Target, ribose 5-phosphate isomerase B from Actinomycetota: MRIAIAADHNGVALKAGLITWLRAQGHQVEDRGTDSDALVVDYPLLCADICRRVVDGQADRAIMVGGSGMGETVACNKVRGIRAGLCTDLFHARISRANNDANVLVLGAKVLAAEQAREITELWLDTRFTGGPHQRRLDQIAALERGEPLG

Starting design, a 68-residue minibinder: MKVEIKKRLTEKEILKIAKEYLEEKGYNIEQVEIEYGESGNILFFDEDDNLLIKVKNFEDKTTITYYD

Predicted starting complex, target first:
Amino acid sequence: MRIAIAADHNGVALKAGLITWLRAQGHQVEDRGTDSDALVVDYPLLCADICRRVVDGQADRAIMVGGSGMGETVACNKVRGIRAGLCTDLFHARISRANNDANVLVLGAKVLAAEQAREITELWLDTRFTGGPHQRRLDQIAALERGEPLG
Amino acid sequence: MKVEIKKRLTEKEILKIAKEYLEEKGYNIEQVEIEYGESGNILFFDEDDNLLIKVKNFEDKTTITYYD
């Protein structure tokens, strides 16, 4: 799978470990920063970059690693066509994919140990969208993005 | 708990091992959801969407992870 990944300064170490593991699993991983040397990049810029790669079809999924992940989740979900899931456990990983067809995973490096992040990421990437009644809710979310009435 | 078996198991063998384990733990097998992941893993969920078992099948081994 083609994966775009980014992290702020809190997530650099966790991102590095995920890249190594994801590539060992056979994924094509594009590291969009930041490295420890990139002190001026704000997380919304990183979020916008990886989210656009998903929307433009250059990546199948994106992963954003922050401190808590809360701000990154807000920022990613402002990009039209993005459904970002902040996952703190395996239940979130399953539901964000199975029910919400999330295309961006957000992880908090201050919340998760490396093993937890790998387990969450593996399940998240492996889980199929269920469809059925969940598709109707996604259509409503898309209408919200377009400013259209729900109903 | 993670268990490694030094051969590639068939789907039938995997289902038997997982179902026997879950029955021993007191699960109603008819309420266990079995899903096939994008990477070919076999995943076992309870009715509340909790992951119970993950099976990864490789060319020369199978790993089974049991979640409590």
């Amino acid at each position: 799978m083609r994966i775009a990944i980014a992290a702020d300064h809190n997530g650099v170490a966790l991102k590095a470990g995920l890249i190594t593991w994801l590539r060992a699993q056979g994924h094509q991983v594009e590291d969009r920063g930041t490295d420890s040397d990139a002190l001026v990049v704000d997380y919304p810029l990183l979020c916008a970059d990886i989210c656009r790669r998903v929307v433009d079809g250059q990546a199948d999924r994106a992963i954003m690693v922050g401190g808590s992940g809360m701000g990154e989740t807000v920022a990613c979900n402002k990009v039209r066509g993005i459904r970002a899931g902040l996952c703190t456990d395996l239940f979130h990983a399953r539901i964000s994919r199975a029910n919400n067809d999330a295309n961006v995973l957000v992880l908090g490096a201050k919340v998760l140990a490396a093993e937890q992040a790998r387990e969450i990421t593996e399940l998240w990437l492996d889980t199929r969208f269920t469809g059925g009644p969940h598709q109707r809710r996604l259509d409503q979310i898309a209408a919200l993005e377009r400013g259209e009435p729900l109903g | 708990m993670k268990v490694e078996i030094k051969k590639r198991l068939t789907e039938k063998e995997i289902l038997k091992i997982a179902k026997e384990y879950l029955e021993e733990k007191g699960y109603n097998i008819e309420q266990v959801e079995i899903e096939y992941g994008e990477s070919g893993n076999i995943l076992f969920f309870d009715e509340d969407d909790n992951l119970l078992i993950k099976v990864k099948n490789f060319e020369d081994k199978t790993t089974i992870t049991y979640y409590d």

The site lay on the target's helices. One stretch presented Leu90, Phe91, Arg94, Ile95, Ala98 and Asn99, mixing hydrophobic side chains with a positive charge and an amide. The other was acidic, with Glu115, Glu119, Glu122 and Asp126 alongside Leu123.

No experiment stands behind these structures or binding outcomes; all are predictions. Each mutant was built on and compared with the working design, the best so far. At first this was the starting sequence, which could not be placed reliably on the target.

## Mutant 1

What E38N with N41R produced was weaker predicted binding. These loop substitutions removed a negative charge from the binder and added a positive one. Despite the acidic site, the binder still had no dependable placement, so contacts could not explain the decline.

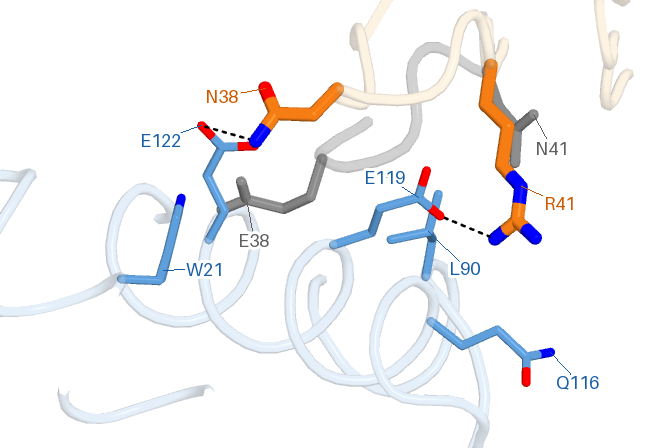
E38N and N41R, with the old binder laid onto the new pose, showing old side chains in gray, new ones in orange and target Trp21, Leu90, Gln116, Glu119 and Glu122 in blue. Throughout, dashed lines are the polar contacts of just the one model drawn; the discussion ignores those that don't recur across predictions.

## Mutant 2

The L43P variant was dropped, as it was predicted to bind worse. Its position on the target remained uncertain. Proline lacks the backbone NH used in strand pairing, so it may have disturbed the binder's third strand.

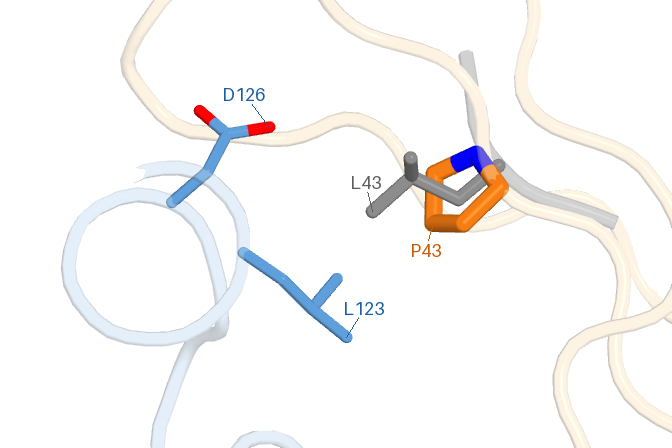
L43P beside target Leu123 and Asp126.

## Mutant 3

For Y36W, computed affinity was about flat. The new loop tryptophan made a backbone hydrogen bond to target Arg128, but neither that bond nor the larger ring brought a clear gain. Tyrosine was retained.

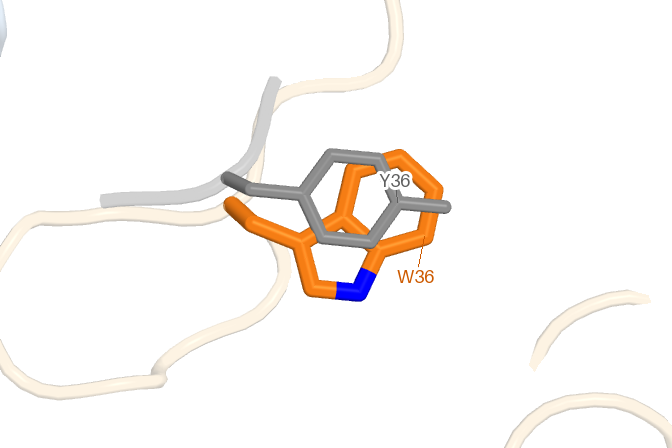
Y36W, with no target residue near enough to draw.

## Mutant 4

In the presence of K54N, modelled binding appeared diminished. A long, positive side chain on the binder's fourth strand became a short, neutral one, which may suit an acidic site less well. Neither version was docked convincingly enough to confirm this, and lysine stayed.

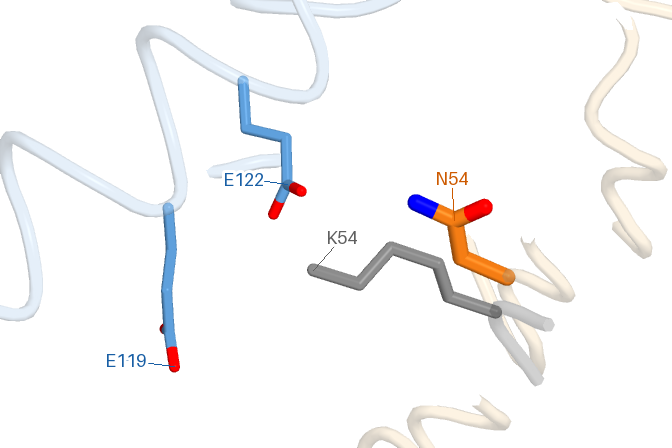
K54N with target Glu119 and Glu122.

## Mutant 5

After L51E, predicted binding deteriorated. An acid replaced a hydrophobic loop residue of the binder, but there were no trustworthy contacts to show why that hurt. The mutant was set aside.

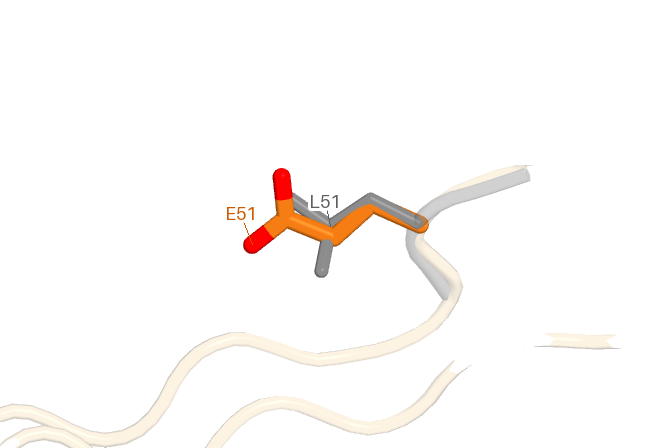
L51E, with the old binder overlaid on the new pose and no target residue within drawing range.

## Mutant 6

D48I produced essentially unaltered binding in the prediction. The isoleucine, in a binder loop, only grazed target Phe91, probably burying too little surface to matter. The starting sequence remained the working design.

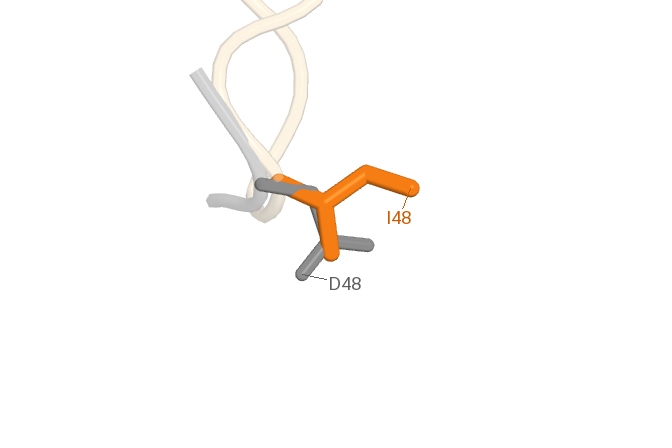
D48I, with no target residue close enough to show.

## Mutant 7

The E38L, N41E and L43I variant was discarded for worse predicted binding. It moved a negative charge along a binder loop and put a β-branched side chain on the third strand. The binding mode stayed unresolved, and no single substitution could be blamed.

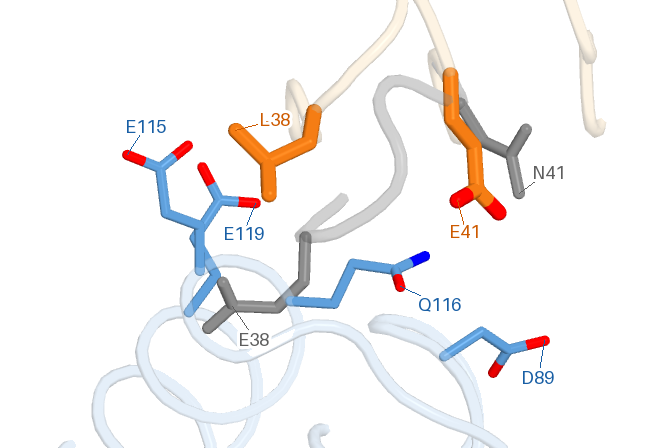
E38L and N41E, with the old binder laid onto the new pose, near target Asp89, Glu115, Gln116 and Glu119.

## Mutant 8

With G37P, computed affinity went sharply up. The previously unplaced binder now had a defined pose, with its loop proline resting against target Asp126. Glycine allows many backbone conformations and proline few, so the substitution plausibly held the loop in a useful shape while adding contact surface. This became the working design.

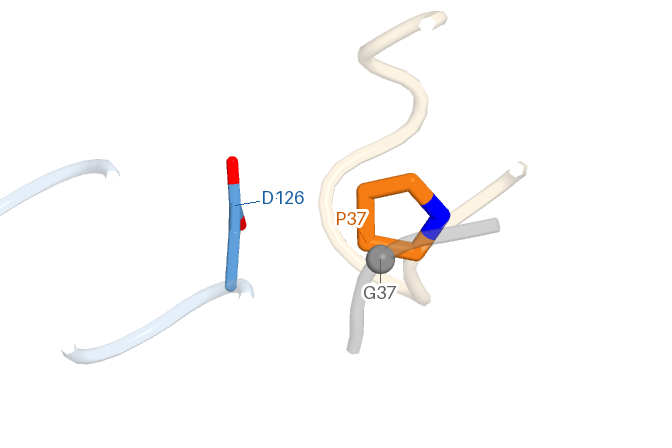
G37P next to target Asp126.

## Mutant 9

With N50F present, modelled binding appeared enhanced. The binder's loop asparagine had only brushed target Phe91, whereas phenylalanine packed against it. Pairing the aromatic rings seemed to outweigh the loss of a salt bridge between binder Glu38 and target Arg128. N50F was carried forward.

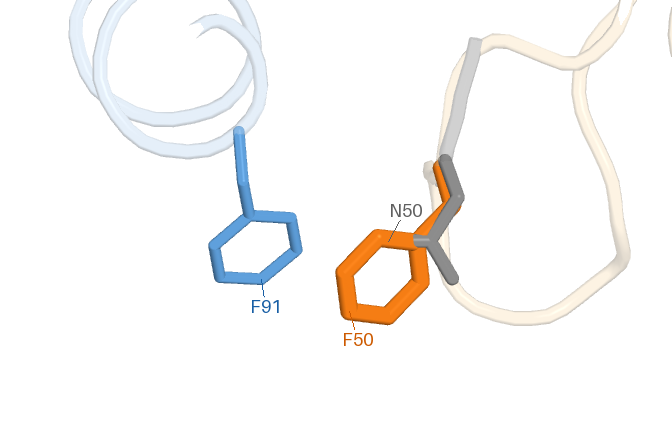
N50F beside target Phe91.

## Mutant 10

After I29L and D49Q, predicted binding worsened. Binder loop position 29 had no lasting target contact in either form. At loop position 49, glutamine traded aspartate's salt bridge with target Arg94 for hydrogen bonds to target Arg94 and Asn99, still lying against Ile95. Binder Lys54 also lost its salt bridge to target Glu119. The two substitutions' effects could not be separated, and the pair was rejected.

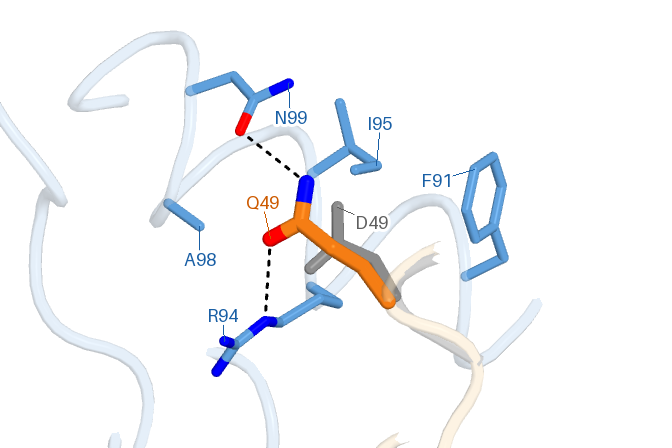
D49Q among target Phe91, Arg94, Ile95, Ala98 and Asn99.

## Mutant 11

L43Y, D49Q and T63I together produced tighter predicted binding. On the binder's third strand, Leu43 had scarcely reached target Leu123 and Asp126. Tyrosine packed against both and hydrogen-bonded to Asp126, as suits a ring with a polar tip. Binder Gln49 made the same exchange as in mutant 10, position 63 on the fifth strand stayed out of steady contact, and binder Lys2 gained a salt bridge to target Glu115.

Because D49Q had also appeared in a losing mutant, tyrosine was the likeliest contributor, though it was not tested alone. All three entered the working design.

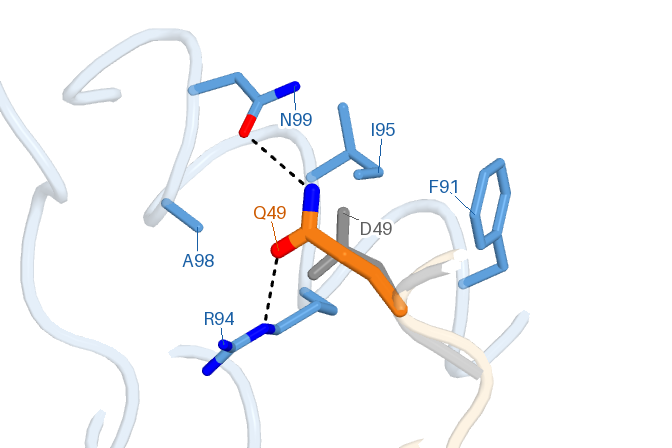
D49Q with target Phe91, Arg94, Ile95, Ala98 and Asn99.

## Mutant 12

The E33P and F50Y variant showed no real predicted gain or loss. Proline on the binder's second strand removed Glu33's salt bridge to target Arg94, while tyrosine sat against target Phe91 as phenylalanine had. Either the bridge was dispensable and the rings interchangeable, or the effects cancelled. Neither substitution was kept.

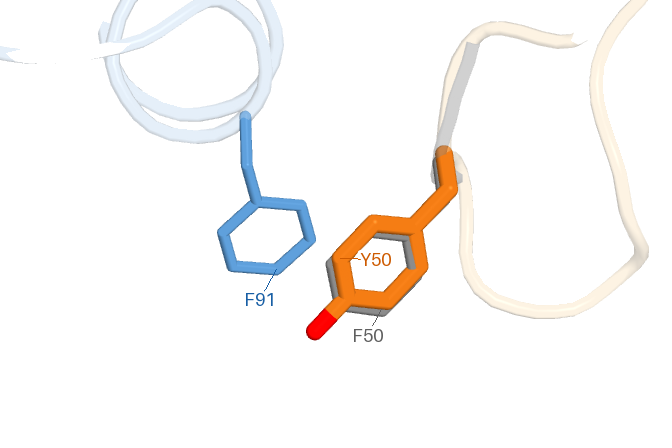
F50Y beside target Phe91.

## Mutant 13

For P37H with K54V, computed affinity was far down. Histidine kept the packing on target Asp126 and added a hydrogen bond to it, but lacked proline's backbone restraint. Valine abolished binder Lys54's salt bridges to target Glu119 and Glu122. Binder Ser39 also lost its hydrogen bond to target Asp126, and binder Lys56 its packing against target Glu122. A looser loop and lost charge pairing could both have contributed, and the mutant was dropped.

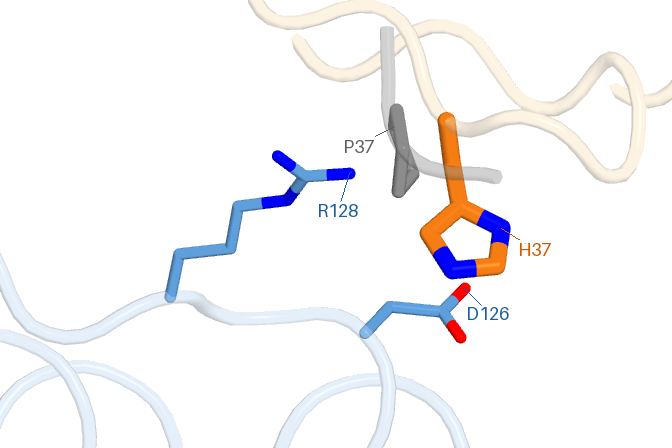
P37H near target Asp126 and Arg128.

## Mutant 14

In the presence of P37E, modelled binding appeared greatly diminished. Proline had rested on target Asp126; with glutamate, the binder could no longer be positioned reliably. The substitution probably freed the loop and may have brought like charges together. Proline stayed.

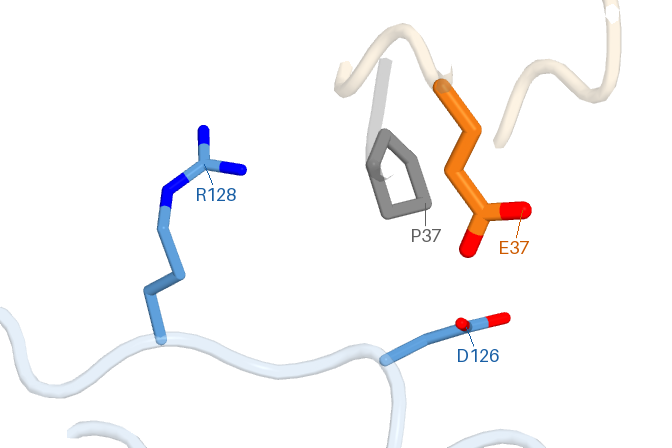
P37E, laid onto the earlier design's pose, with target Asp126 and Arg128.

## Mutant 15

After P37G and F50N, both returns to starting residues, predicted binding deteriorated severely. Glycine only skimmed target Asp126 and Arg128, and asparagine hardly met target Phe91. Binder Lys2 lost its salt bridge to target Glu115, binder Phe45 its packing on target Leu123, and binder Gln49 its hydrogen bond to target Asn99.

New backbone hydrogen bonds, from binder Tyr36 to target Arg128 and from binder Glu38 and Ser39 to target Asp126, did not compensate. The working design was unchanged.

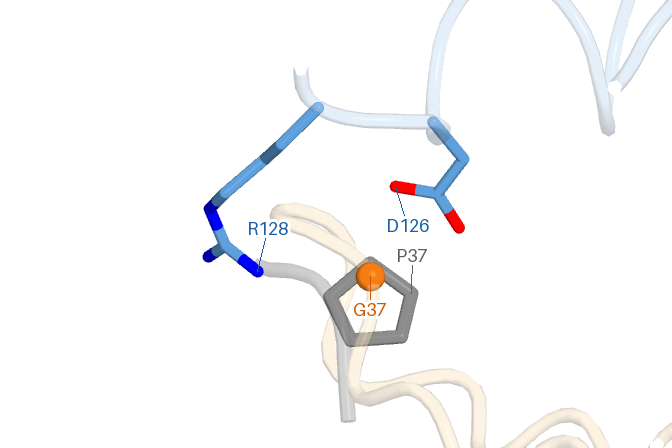
P37G near target Asp126 and Arg128.

## Mutant 16

What N41R produced on its own was much weaker predicted binding. The binder's loop asparagine had hydrogen-bonded to target Glu122 and Asp126, and with arginine no credible pose remained. A positive charge might seem suited to two acids, but the position apparently depended on the short amide's fit. Asparagine was retained.

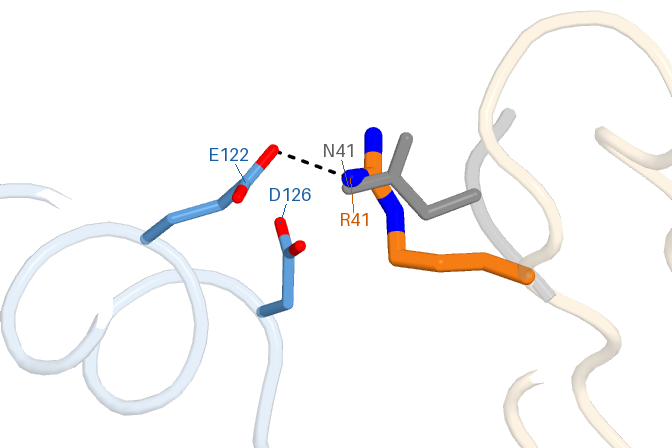
N41R with target Glu122 and Asp126.

## Mutant 17

The K6P and E33K variant was a keeper, predicted to bind better. Binder loop position 6 made no persistent target contact before or after. On the second strand, Lys33 gave up glutamate's salt bridge to target Arg94 and found no steady partner, so the contacts did not explain the gain. Loop stiffening or a more favorable overall charge were possibilities. Both substitutions joined the working design.

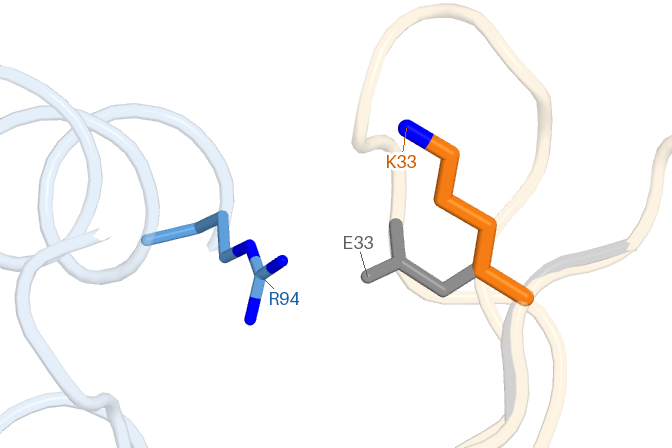
E33K with target Arg94.

## Mutant 18

With E24S, P37G and Q49N, computed affinity was down. Position 24, in the binder's first helix, had no stable target contact either way. The shorter Asn49 hydrogen-bonded to target Arg94 and packed against it and Ile95, but no longer bonded to target Asn99.

Glycine again made only glancing contact with target Asp126 and Arg128. The backbone hydrogen bonds of mutant 15 returned, while binder Asn41 lost its bond to target Asp126. Removing proline was a likely cause, though not isolated here, and nothing was carried forward.

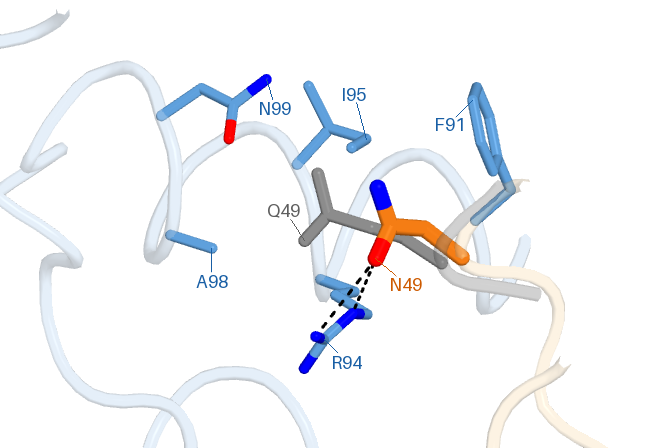
Q49N among target Phe91, Arg94, Ile95, Ala98 and Asn99.

## Mutant 19

In the presence of Y43L and K56F, modelled binding appeared strongly diminished. Leucine made only marginal contact with target Leu123 and Asp126 and could not supply tyrosine's hydrogen bond. On the binder's fourth strand, phenylalanine removed Lys56's salt bridge to target Glu122 without a lasting contact of its own. Either loss could have mattered, and the mutant was rejected.

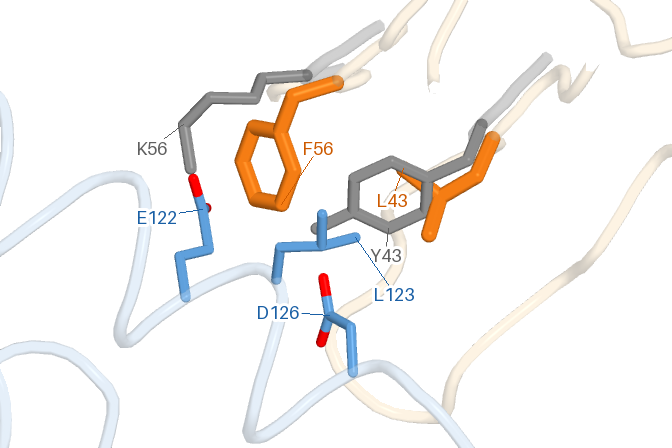
Y43L and K56F with target Glu122, Leu123 and Asp126.

## Final design

The best design overall was mutant 17: MKVEIPKRLTEKEILKIAKEYLEEKGYNIEQVKIEYPESGNIYFFDEDQFLLIKVKNFEDKTIITYYD

It carried K6P, E33K, G37P, L43Y, D49Q, N50F and T63I. It was predicted to bind far better than the start, with a confidently modelled interface.

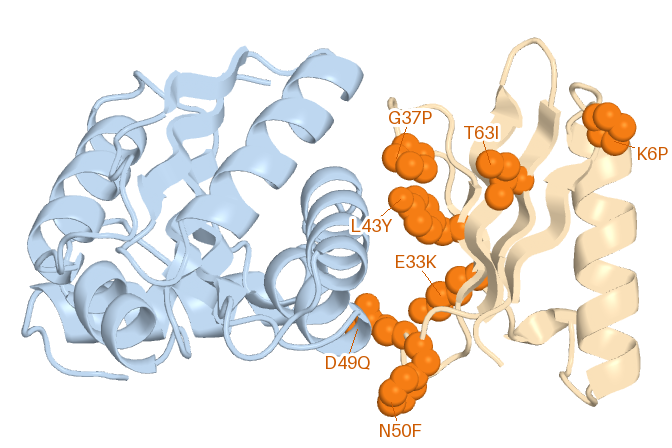
The final complex, with the target in pale blue, the binder in pale orange and side chains that differ from the start as orange spheres.

## What the target wants

The predictions favored a restrained binder loop beside target Asp126. Proline at binder position 37 gave the largest gain, and every mutant that removed it fared worse. Nearby, neutral hydrogen-bond donors on the binder surrounded the same acid: Ser39, Asn41, which also reached target Glu122, and Tyr43, whose ring also covered target Leu123.

Hydrophobic target residues were met by aromatic rings. Binder position 50 favored phenylalanine against target Phe91, with tyrosine apparently tolerated. Binder Phe45 lay against target Arg94 and Leu123, and binder Tyr67 against target Leu90 while hydrogen-bonding to target Glu119, though neither was varied.

The other target acids paired with lysines on the binder's strands: Lys2 with Glu115, Lys54 with Glu119 and Glu122, and Lys56 with Glu122. Target Arg94 was held by binder Glu35 and Gln49, the latter also reaching target Ile95 and Asn99. A further acid at binder position 33 seemed unnecessary.

The predictions argued against glycine or glutamate at binder position 37, arginine at 41 and proline at 43. Mostly on the evidence of combined substitutions, they also disfavored shrinking binder Tyr43 or removing the charge from Lys54 or Lys56. Extra backbone hydrogen bonds did not rescue the mutants that had given up the proline.